Designing a Binder for a Head-to-Tail Stopper Protein

A tryptophan, with its broad double ring, sits on a strand of our target, the head-to-tail stopper from Micrococcales. The site around it also includes a tyrosine, a glutamate and a loop carrying a phenylalanine.

Target sequence: MGSMRHRGGETVTLHPLIDGAEDAHGNPIEEWGPDVERKKCAIEPRVHEVDTELGRSAVIYGFNVYDTFDSPVAEKDEMTVRGVRCKVDGEIARWLNPFTGQPKGSVITLKRVDG

Starting binder, a 94-residue minibinder: QHHFFLRLSRSEIRAAIQRIKEILENPETFDVKEAVEIIREFAKQVGGFNPEFIDQILEDLAENEDDDSDFVFFILFHYLYRILKALLRRLRHQ

Predicted complex (target, then binder):
């Protein structure tokens, strides 16, 4: 069985956004569906280096999550990675080899949600 | 003072681009050693990459069964593609 999962990988939580949710008065609201676990994902911290008087320092502002090509995550969803709530930052890369067209996996780029 | 990032020459950029294209165009003959050498050589020079993450992924490959190797290859391909795009941008600005 050709698994696209990382044996030493981590579990992350997908928070699906319920499309079109409304309150009792018909006003749009954000409503989240049941959590979905994504097991055996590879997690790469996204870092900025900033210069300080004492040298360079690294700031983690999000994560790249490597999941299967058919990962159910959508761009409006959020995820929790290593206890940090994140939103999808841009389009999810359903990665195809750009020269052969073969599907290889998904790269889900995440940014921390402040607050 | 030997660790300041140096600009790559146009010929160095073109050579790196050709090496990466050959790897990506021939995934069935994927050379993990060459891919890792390219990543380690260029990732810091183009910025925004995490060489320690690659080291961890390679360590996991050595410990895992064959079916996990496809996942490692996906990550290495993606890293090479990120480097390729960065090198192409530099070539167009020189």
């Amino acid at each position: 069985m050709g698994s696209m999962r990382h044996r030493g990988g981590e579990t992350v939580t997908l928070h699906p956004l319920i499309d079109g949710a409304e309150d009792a008065h018909g006003n749009p609201i954000e409503e989240w569906g049941p959590d979905v676990e994504r097991k055996k994902c590879a997690i790469e911290p996204r870092v900025h280096e900033v210069d300080t008087e004492l040298g360079r320092s690294a700031v983690i502002y999000g994560f790249n999550v490597y999941d299967t090509f058919d990962s159910p995550v959508a761009e409006k969803d959020e995820m929790t990675v290593r206890g940090v709530r994140c939103k999808v930052d841009g389009e999810i890369a359903r990665w195809l080899n750009p020269f052969t067209g073969q599907p290889k996996g998904s790269v889900i780029t995440l940014k921390r949600v402040d607050g | 003072q030997h660790h300041f990032f140096l600009r790559l020459s146009r010929s160095e950029i073109r050579a790196a681009i050709q090496r990466i294209k050959e790897i990506l165009e021939n995934p069935e003959t994927f050379d993990v050693k060459e891919a890792v050498e390219i990543i380690r050589e260029f990732a810091k020079q183009v910025g925004g990459f995490n060489p320690e993450f690659i080291d961890q992924i390679l360590e996991d490959l050595a410990e895992n069964e064959d079916d996990d190797s496809d996942f490692v290859f996906f990550i290495l391909f993606h890293y090479l593609y990120r480097i390729l795009k960065a090198l192409l941008r530099r070539l167009r600005h020189q």

All structures and binding effects here are inferred by computation, not observed. Each variant is compared with the parent sequence, meaning the best design so far, and every change is in the binder.

1. With leucine 24 changed to isoleucine and phenylalanine 53 to glutamate, would the binder hold the target more firmly? Prediction: no, far less firmly. In the parent, Leu24 in helix 1 touches the target's Asn97 and Phe99, while Phe53 in helix 3 covers its Ala42, Ile43, Glu44 and Tyr66. The variant has no reliable placement. Putting an acid beside Glu44 may cause repulsion, but neither change is tested alone.

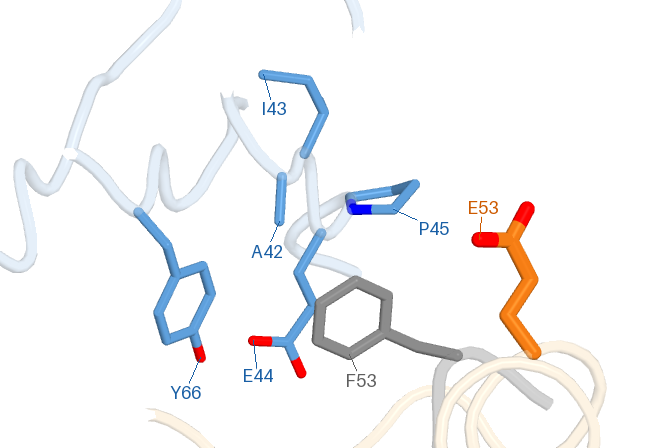
Phenylalanine 53 to glutamate, overlaid on the parent's pose near target Ala42, Ile43, Glu44 and Tyr66, with the old side chain gray, the new one orange and target residues blue. Only one of the repeated predictions is pictured each time, with dashes for its possible hydrogen bonds; the description keeps to bonds found in a majority of the models.

2. Should we prioritize changing glutamate 25 to aspartate and histidine 78 to glutamine? Prediction: no, binding falls. The shorter Asp25 only grazes the target's Phe99, which Glu25 rests against. Gln78, in helix 4, keeps histidine's contacts with target Tyr66, Trp95 and Val107, but without a ring. Either change could be responsible.

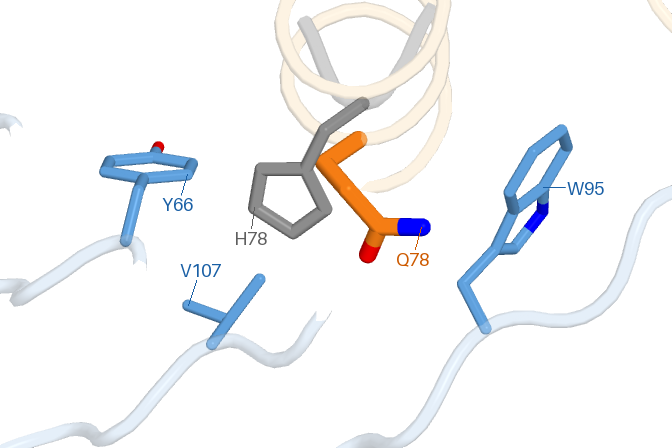
Histidine 78 to glutamine, beside target Tyr66, Trp95 and Val107.

3. What is the news for binding if phenylalanine 74 becomes tyrosine and histidine 78 becomes leucine? Prediction: bad news, binding suffers badly. The parent's Phe74, in helix 4, nestles among the target's Tyr66, Trp95 and the stretch from Lys104 to Val107. The variant cannot be placed with confidence. The added hydroxyl may lack room, or the neighboring ring at 78 may be missed.

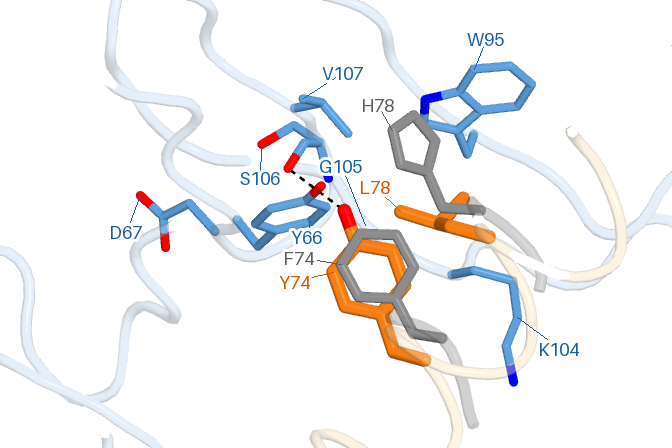
Phenylalanine 74 to tyrosine and histidine 78 to leucine, near target Tyr66, Trp95 and Val107.

4. Does changing aspartate 68 to leucine improve or worsen binding? Prediction: it worsens it. Asp68, in helix 4, lies against the target's Arg7, whereas leucine merely brushes its His6. The binder shifts, and its Phe53 leaves target Ala42. An acid probably suits the positive arginine better than a hydrocarbon does.

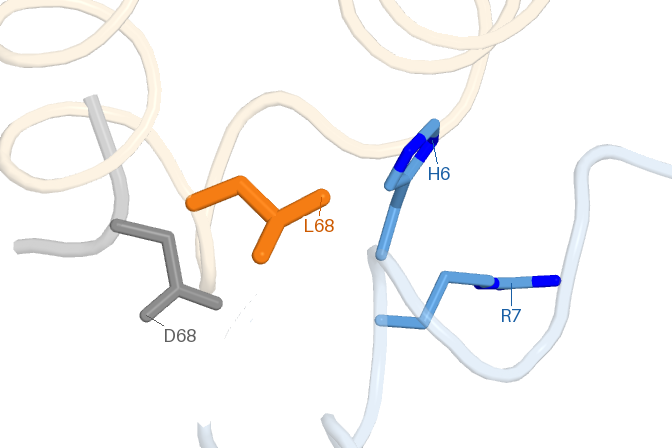
Aspartate 68 to leucine near target His6 and Arg7, with the old binder overlaid on the new pose.

5. Would changing phenylalanine 53 to glutamate and phenylalanine 77 to valine be a step backward? Prediction: yes, binding worsens. Both rings touch the target in the parent, with Phe77 of helix 4 against Trp95 and Lys104. Without them, no dependable pose emerges. Both variants carrying Glu53 do poorly, which casts suspicion on it without isolating it.

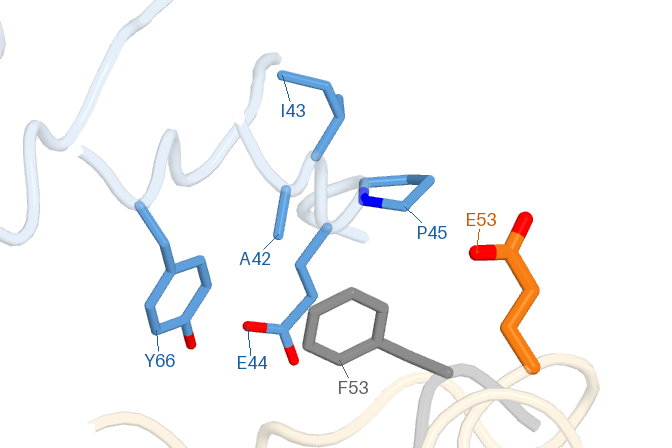
Phenylalanine 53 to glutamate, overlaid on the parent's pose near target Ile43, Glu44 and Tyr66.

6. With proline 27 changed to glutamate and arginine 82 to histidine, would the binder hold on more firmly? Prediction: yes, more firmly. Pro27, in a loop, only leans on the target's Thr100. Glutamate hydrogen-bonds to target Asn97 and Thr100, touches Gln102 and forms a salt bridge with Lys104. In helix 4, His82 trades arginine's salt bridge with target Glu44 for contact with Trp95, and the pose shifts. The new polar network plausibly outweighs the lost bridge, though the changes come together. This variant becomes the parent sequence.

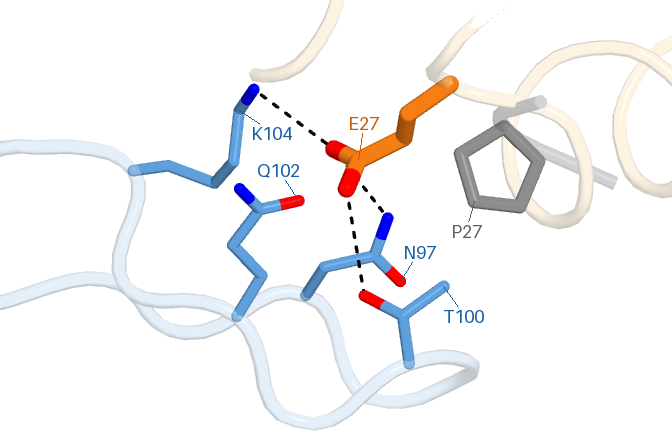
Proline 27 to glutamate, among target Asn97, Thr100, Gln102 and Lys104.

7. Should we prioritize changing aspartate 60 to phenylalanine and phenylalanine 77 to histidine? Prediction: no, binding falls sharply. Position 60, in helix 3, goes from no lasting contact to touching the target's Arg7. Phe77 spans target Trp95, Asn97, Pro98 and Lys104, but histidine keeps only Lys104. That lost coverage may matter, although Phe60 could also contribute.

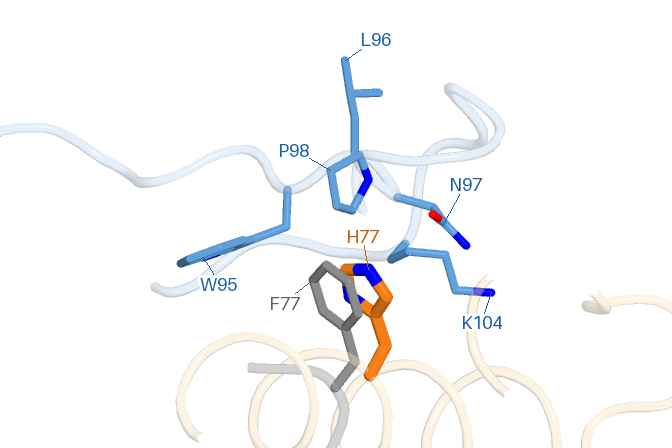
Phenylalanine 77 to histidine, near target Trp95, Asn97, Pro98 and Lys104.

8. What is the news for binding if phenylalanine 4 becomes tyrosine? Prediction: neutral news. Neither side chain at this loop position stays in contact with the target, so the added hydroxyl presumably has little to act on. The parent is kept.

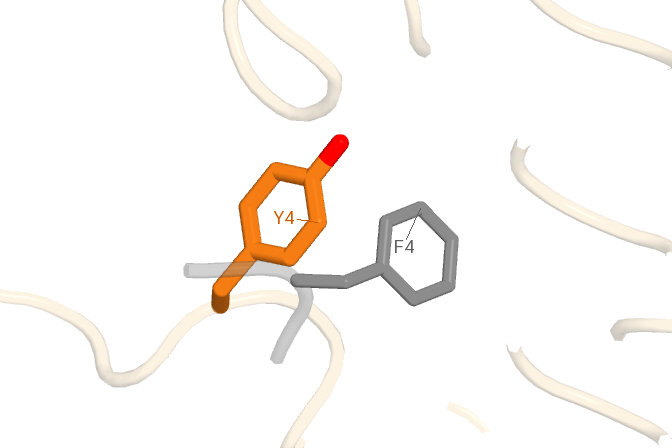
Phenylalanine 4 to tyrosine, with the old binder overlaid on the new pose and no target residue close enough to draw.

9. Does changing phenylalanine 77 to glutamine improve or worsen binding? Prediction: it improves it. Glutamine gives up the ring's contacts with target Pro98 and Lys104, but stays against Trp95 and hydrogen-bonds to Asn97. Nearby, the binder's Phe71 gains target Tyr66, while its His78 exchanges Tyr66 for Val107. A long, neutral amide seems to suit this partly polar spot. Gln77 joins the parent sequence.

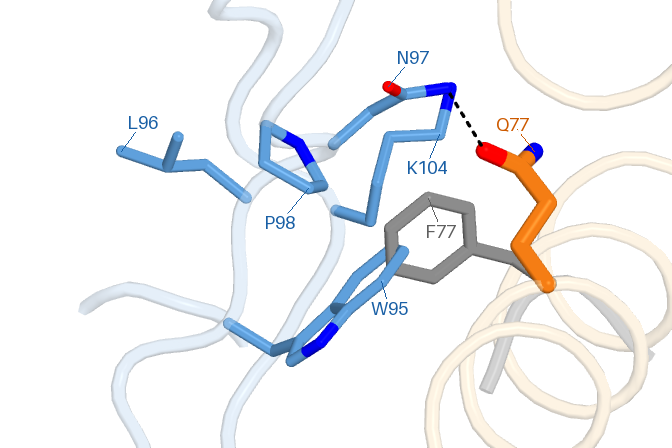
Phenylalanine 77 to glutamine, near target Trp95, Asn97, Pro98 and Lys104.

10. Would changing phenylalanine 53 to methionine and glutamine 77 to glutamate be a step backward? Prediction: yes, a large one. Met53 keeps the target's Glu44 and Tyr66 but loses Ile43. Glu77 retains glutamine's contacts and adds a salt bridge with target Lys104, so an extra bridge is no guarantee of progress. The flat ring at 53 may be missed, or a second acid may compete with the binder's Glu27 for that lysine.

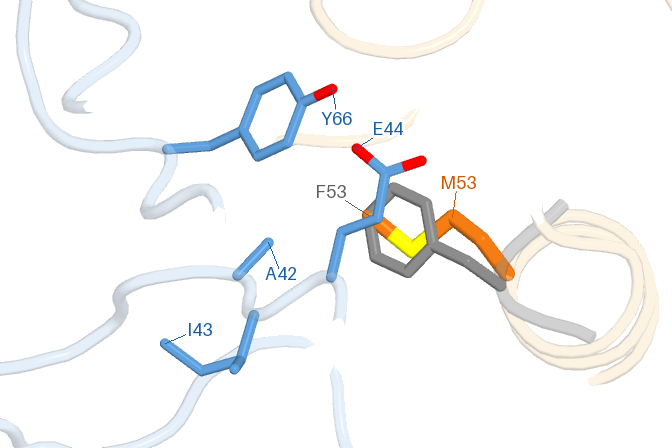
Phenylalanine 53 to methionine, near target Ala42, Ile43, Glu44 and Tyr66.

11. With isoleucine 20 changed to alanine and histidine 82 to arginine, would the binder hold on more firmly? Prediction: yes, more firmly. Position 20, in helix 1, has no lasting target contact either way. His82 has none in this parent, whereas the long, positive arginine restores the salt bridge with target Glu44. The binder's His78 also regains target Tyr66. The bridge is the likelier explanation, but Ala20 could act indirectly. Both changes enter the parent sequence.

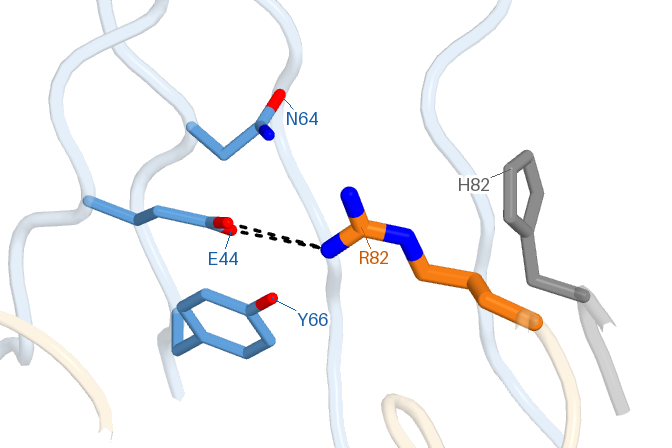
Histidine 82 to arginine, near target Glu44, Asn64 and Tyr66.

12. Should we prioritize changing aspartate 66 to serine? Prediction: no particular reason, as binding is about the same. Neither residue in this binder loop holds on to the target, so the charge appears dispensable. The parent stays.

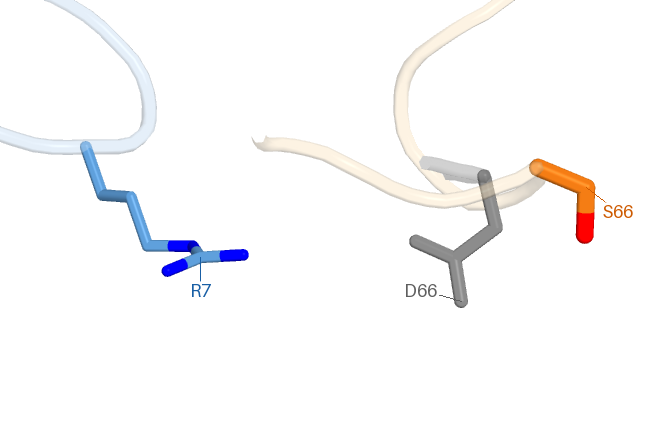
Aspartate 66 to serine, with target Arg7 nearby.

13. What is the news for binding if glutamine 77 becomes asparagine? Prediction: bad news, binding suffers. Asparagine still touches the target's Trp95 and hydrogen-bonds to its Asn97, so the contacts alone do not explain the drop. Being one carbon shorter, it may reach those partners with poorer geometry.

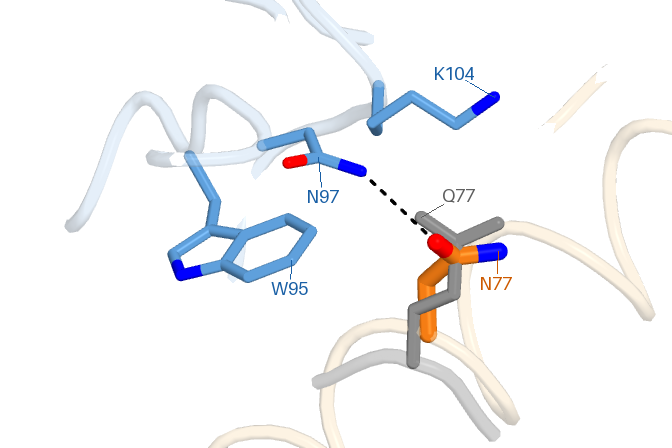
Glutamine 77 to asparagine, near target Trp95, Asn97 and Lys104.

14. Does changing phenylalanine 74 to leucine improve or worsen binding? Prediction: it worsens it greatly. Where phenylalanine fills the space among target Tyr66, Trp95 and Lys104 to Val107, the leucine variant finds no convincing pose. Hydrophobicity alone seems insufficient, and the ring's size and flat shape probably matter.

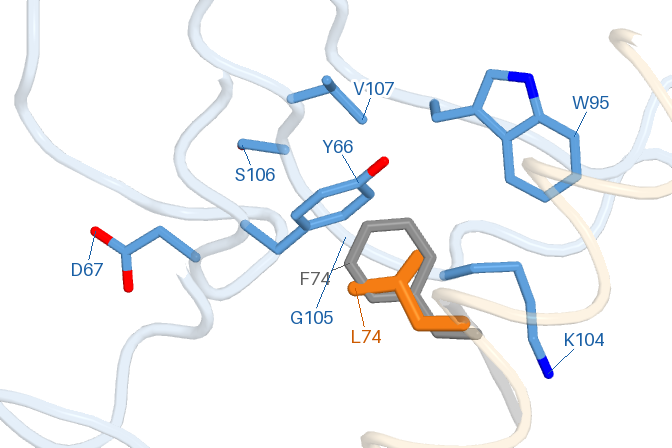
Phenylalanine 74 to leucine, overlaid on the parent's pose near target Tyr66, Trp95 and Lys104 to Val107.

15. Would changing phenylalanine 74 to proline be a step backward? Prediction: yes, a long way back. Of the ring's target partners, proline keeps only Lys104. The binder's Gln77 also switches its hydrogen bond from target Asn97 to Lys104. Proline probably leaves the space unfilled and may distort helix 4, since it cannot donate a backbone hydrogen bond.

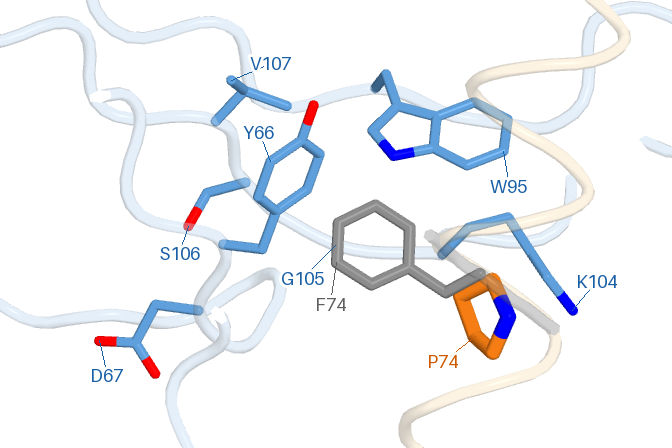
Phenylalanine 74 to proline, near target Tyr66, Trp95 and Lys104 to Val107.

16. With glutamate 25 changed to isoleucine, would the binder hold on more firmly? Prediction: no, about as firmly as before. Both side chains rest against the target's Phe99 from helix 1, suggesting that this contact depends on nonpolar surface more than charge. Glu25 stays.

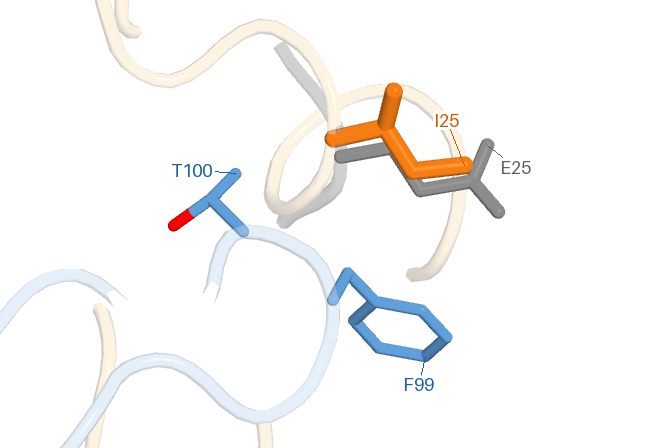
Glutamate 25 to isoleucine, near target Phe99 and Thr100.

17. Should we prioritize changing aspartate 66 to glutamine? Prediction: no particular reason, as binding is essentially unchanged. Like aspartate and serine, glutamine makes no lasting target contact from this loop, which may explain the tolerance. The parent is retained.

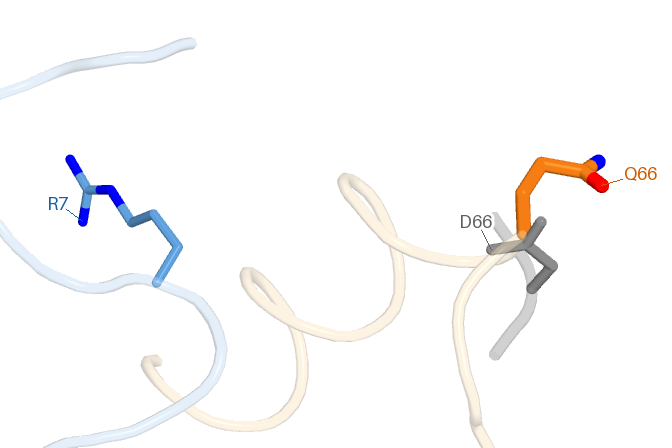
Aspartate 66 to glutamine, with target Arg7 nearby.

The best design overall is variant 11, which has a confidently modelled interface and is predicted to bind far better than the start. It carries isoleucine 20 to alanine, proline 27 to glutamate and phenylalanine 77 to glutamine, with position 82 back at arginine.

Final sequence: QHHFFLRLSRSEIRAAIQRAKEILENEETFDVKEAVEIIREFAKQVGGFNPEFIDQILEDLAENEDDDSDFVFFILQHYLYRILKALLRRLRHQ

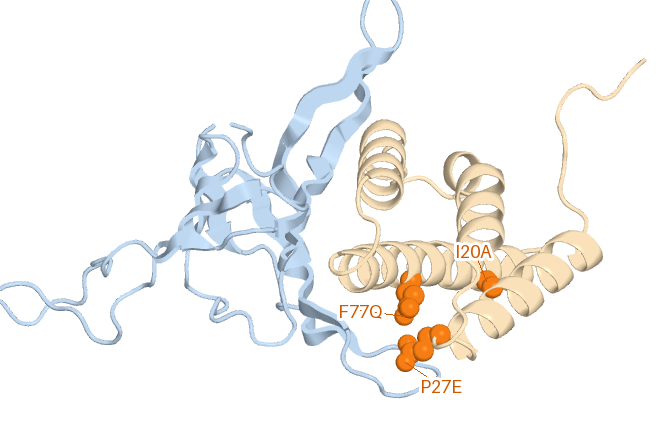
The final complex, with the target pale blue, the binder pale orange and the side chains that differ from the start as orange spheres.

What does this target want from a binder? The predictions favor an aromatic center, with phenylalanine at binder position 74 against the target's Tyr66 and Trp95. They also favor keeping the binder's Phe53 and His78, though these are only ever changed alongside other residues. Around that center, they favor matched polar partners: glutamine at 77 for the target's Asn97, aspartate at 68 and, on evidence from paired changes, glutamate at 27 for its Lys104 and arginine at 82 for its Glu44. Helix 1 covers the target's Phe99, where binder position 25 accepts glutamate or isoleucine. Binder positions 4 and 66 tolerate the changes tried.

The predictions argue against leucine or proline at 74, shortening glutamine 77 to asparagine, leucine at 68 and, less certainly, an acid at 53 facing the target's Glu44.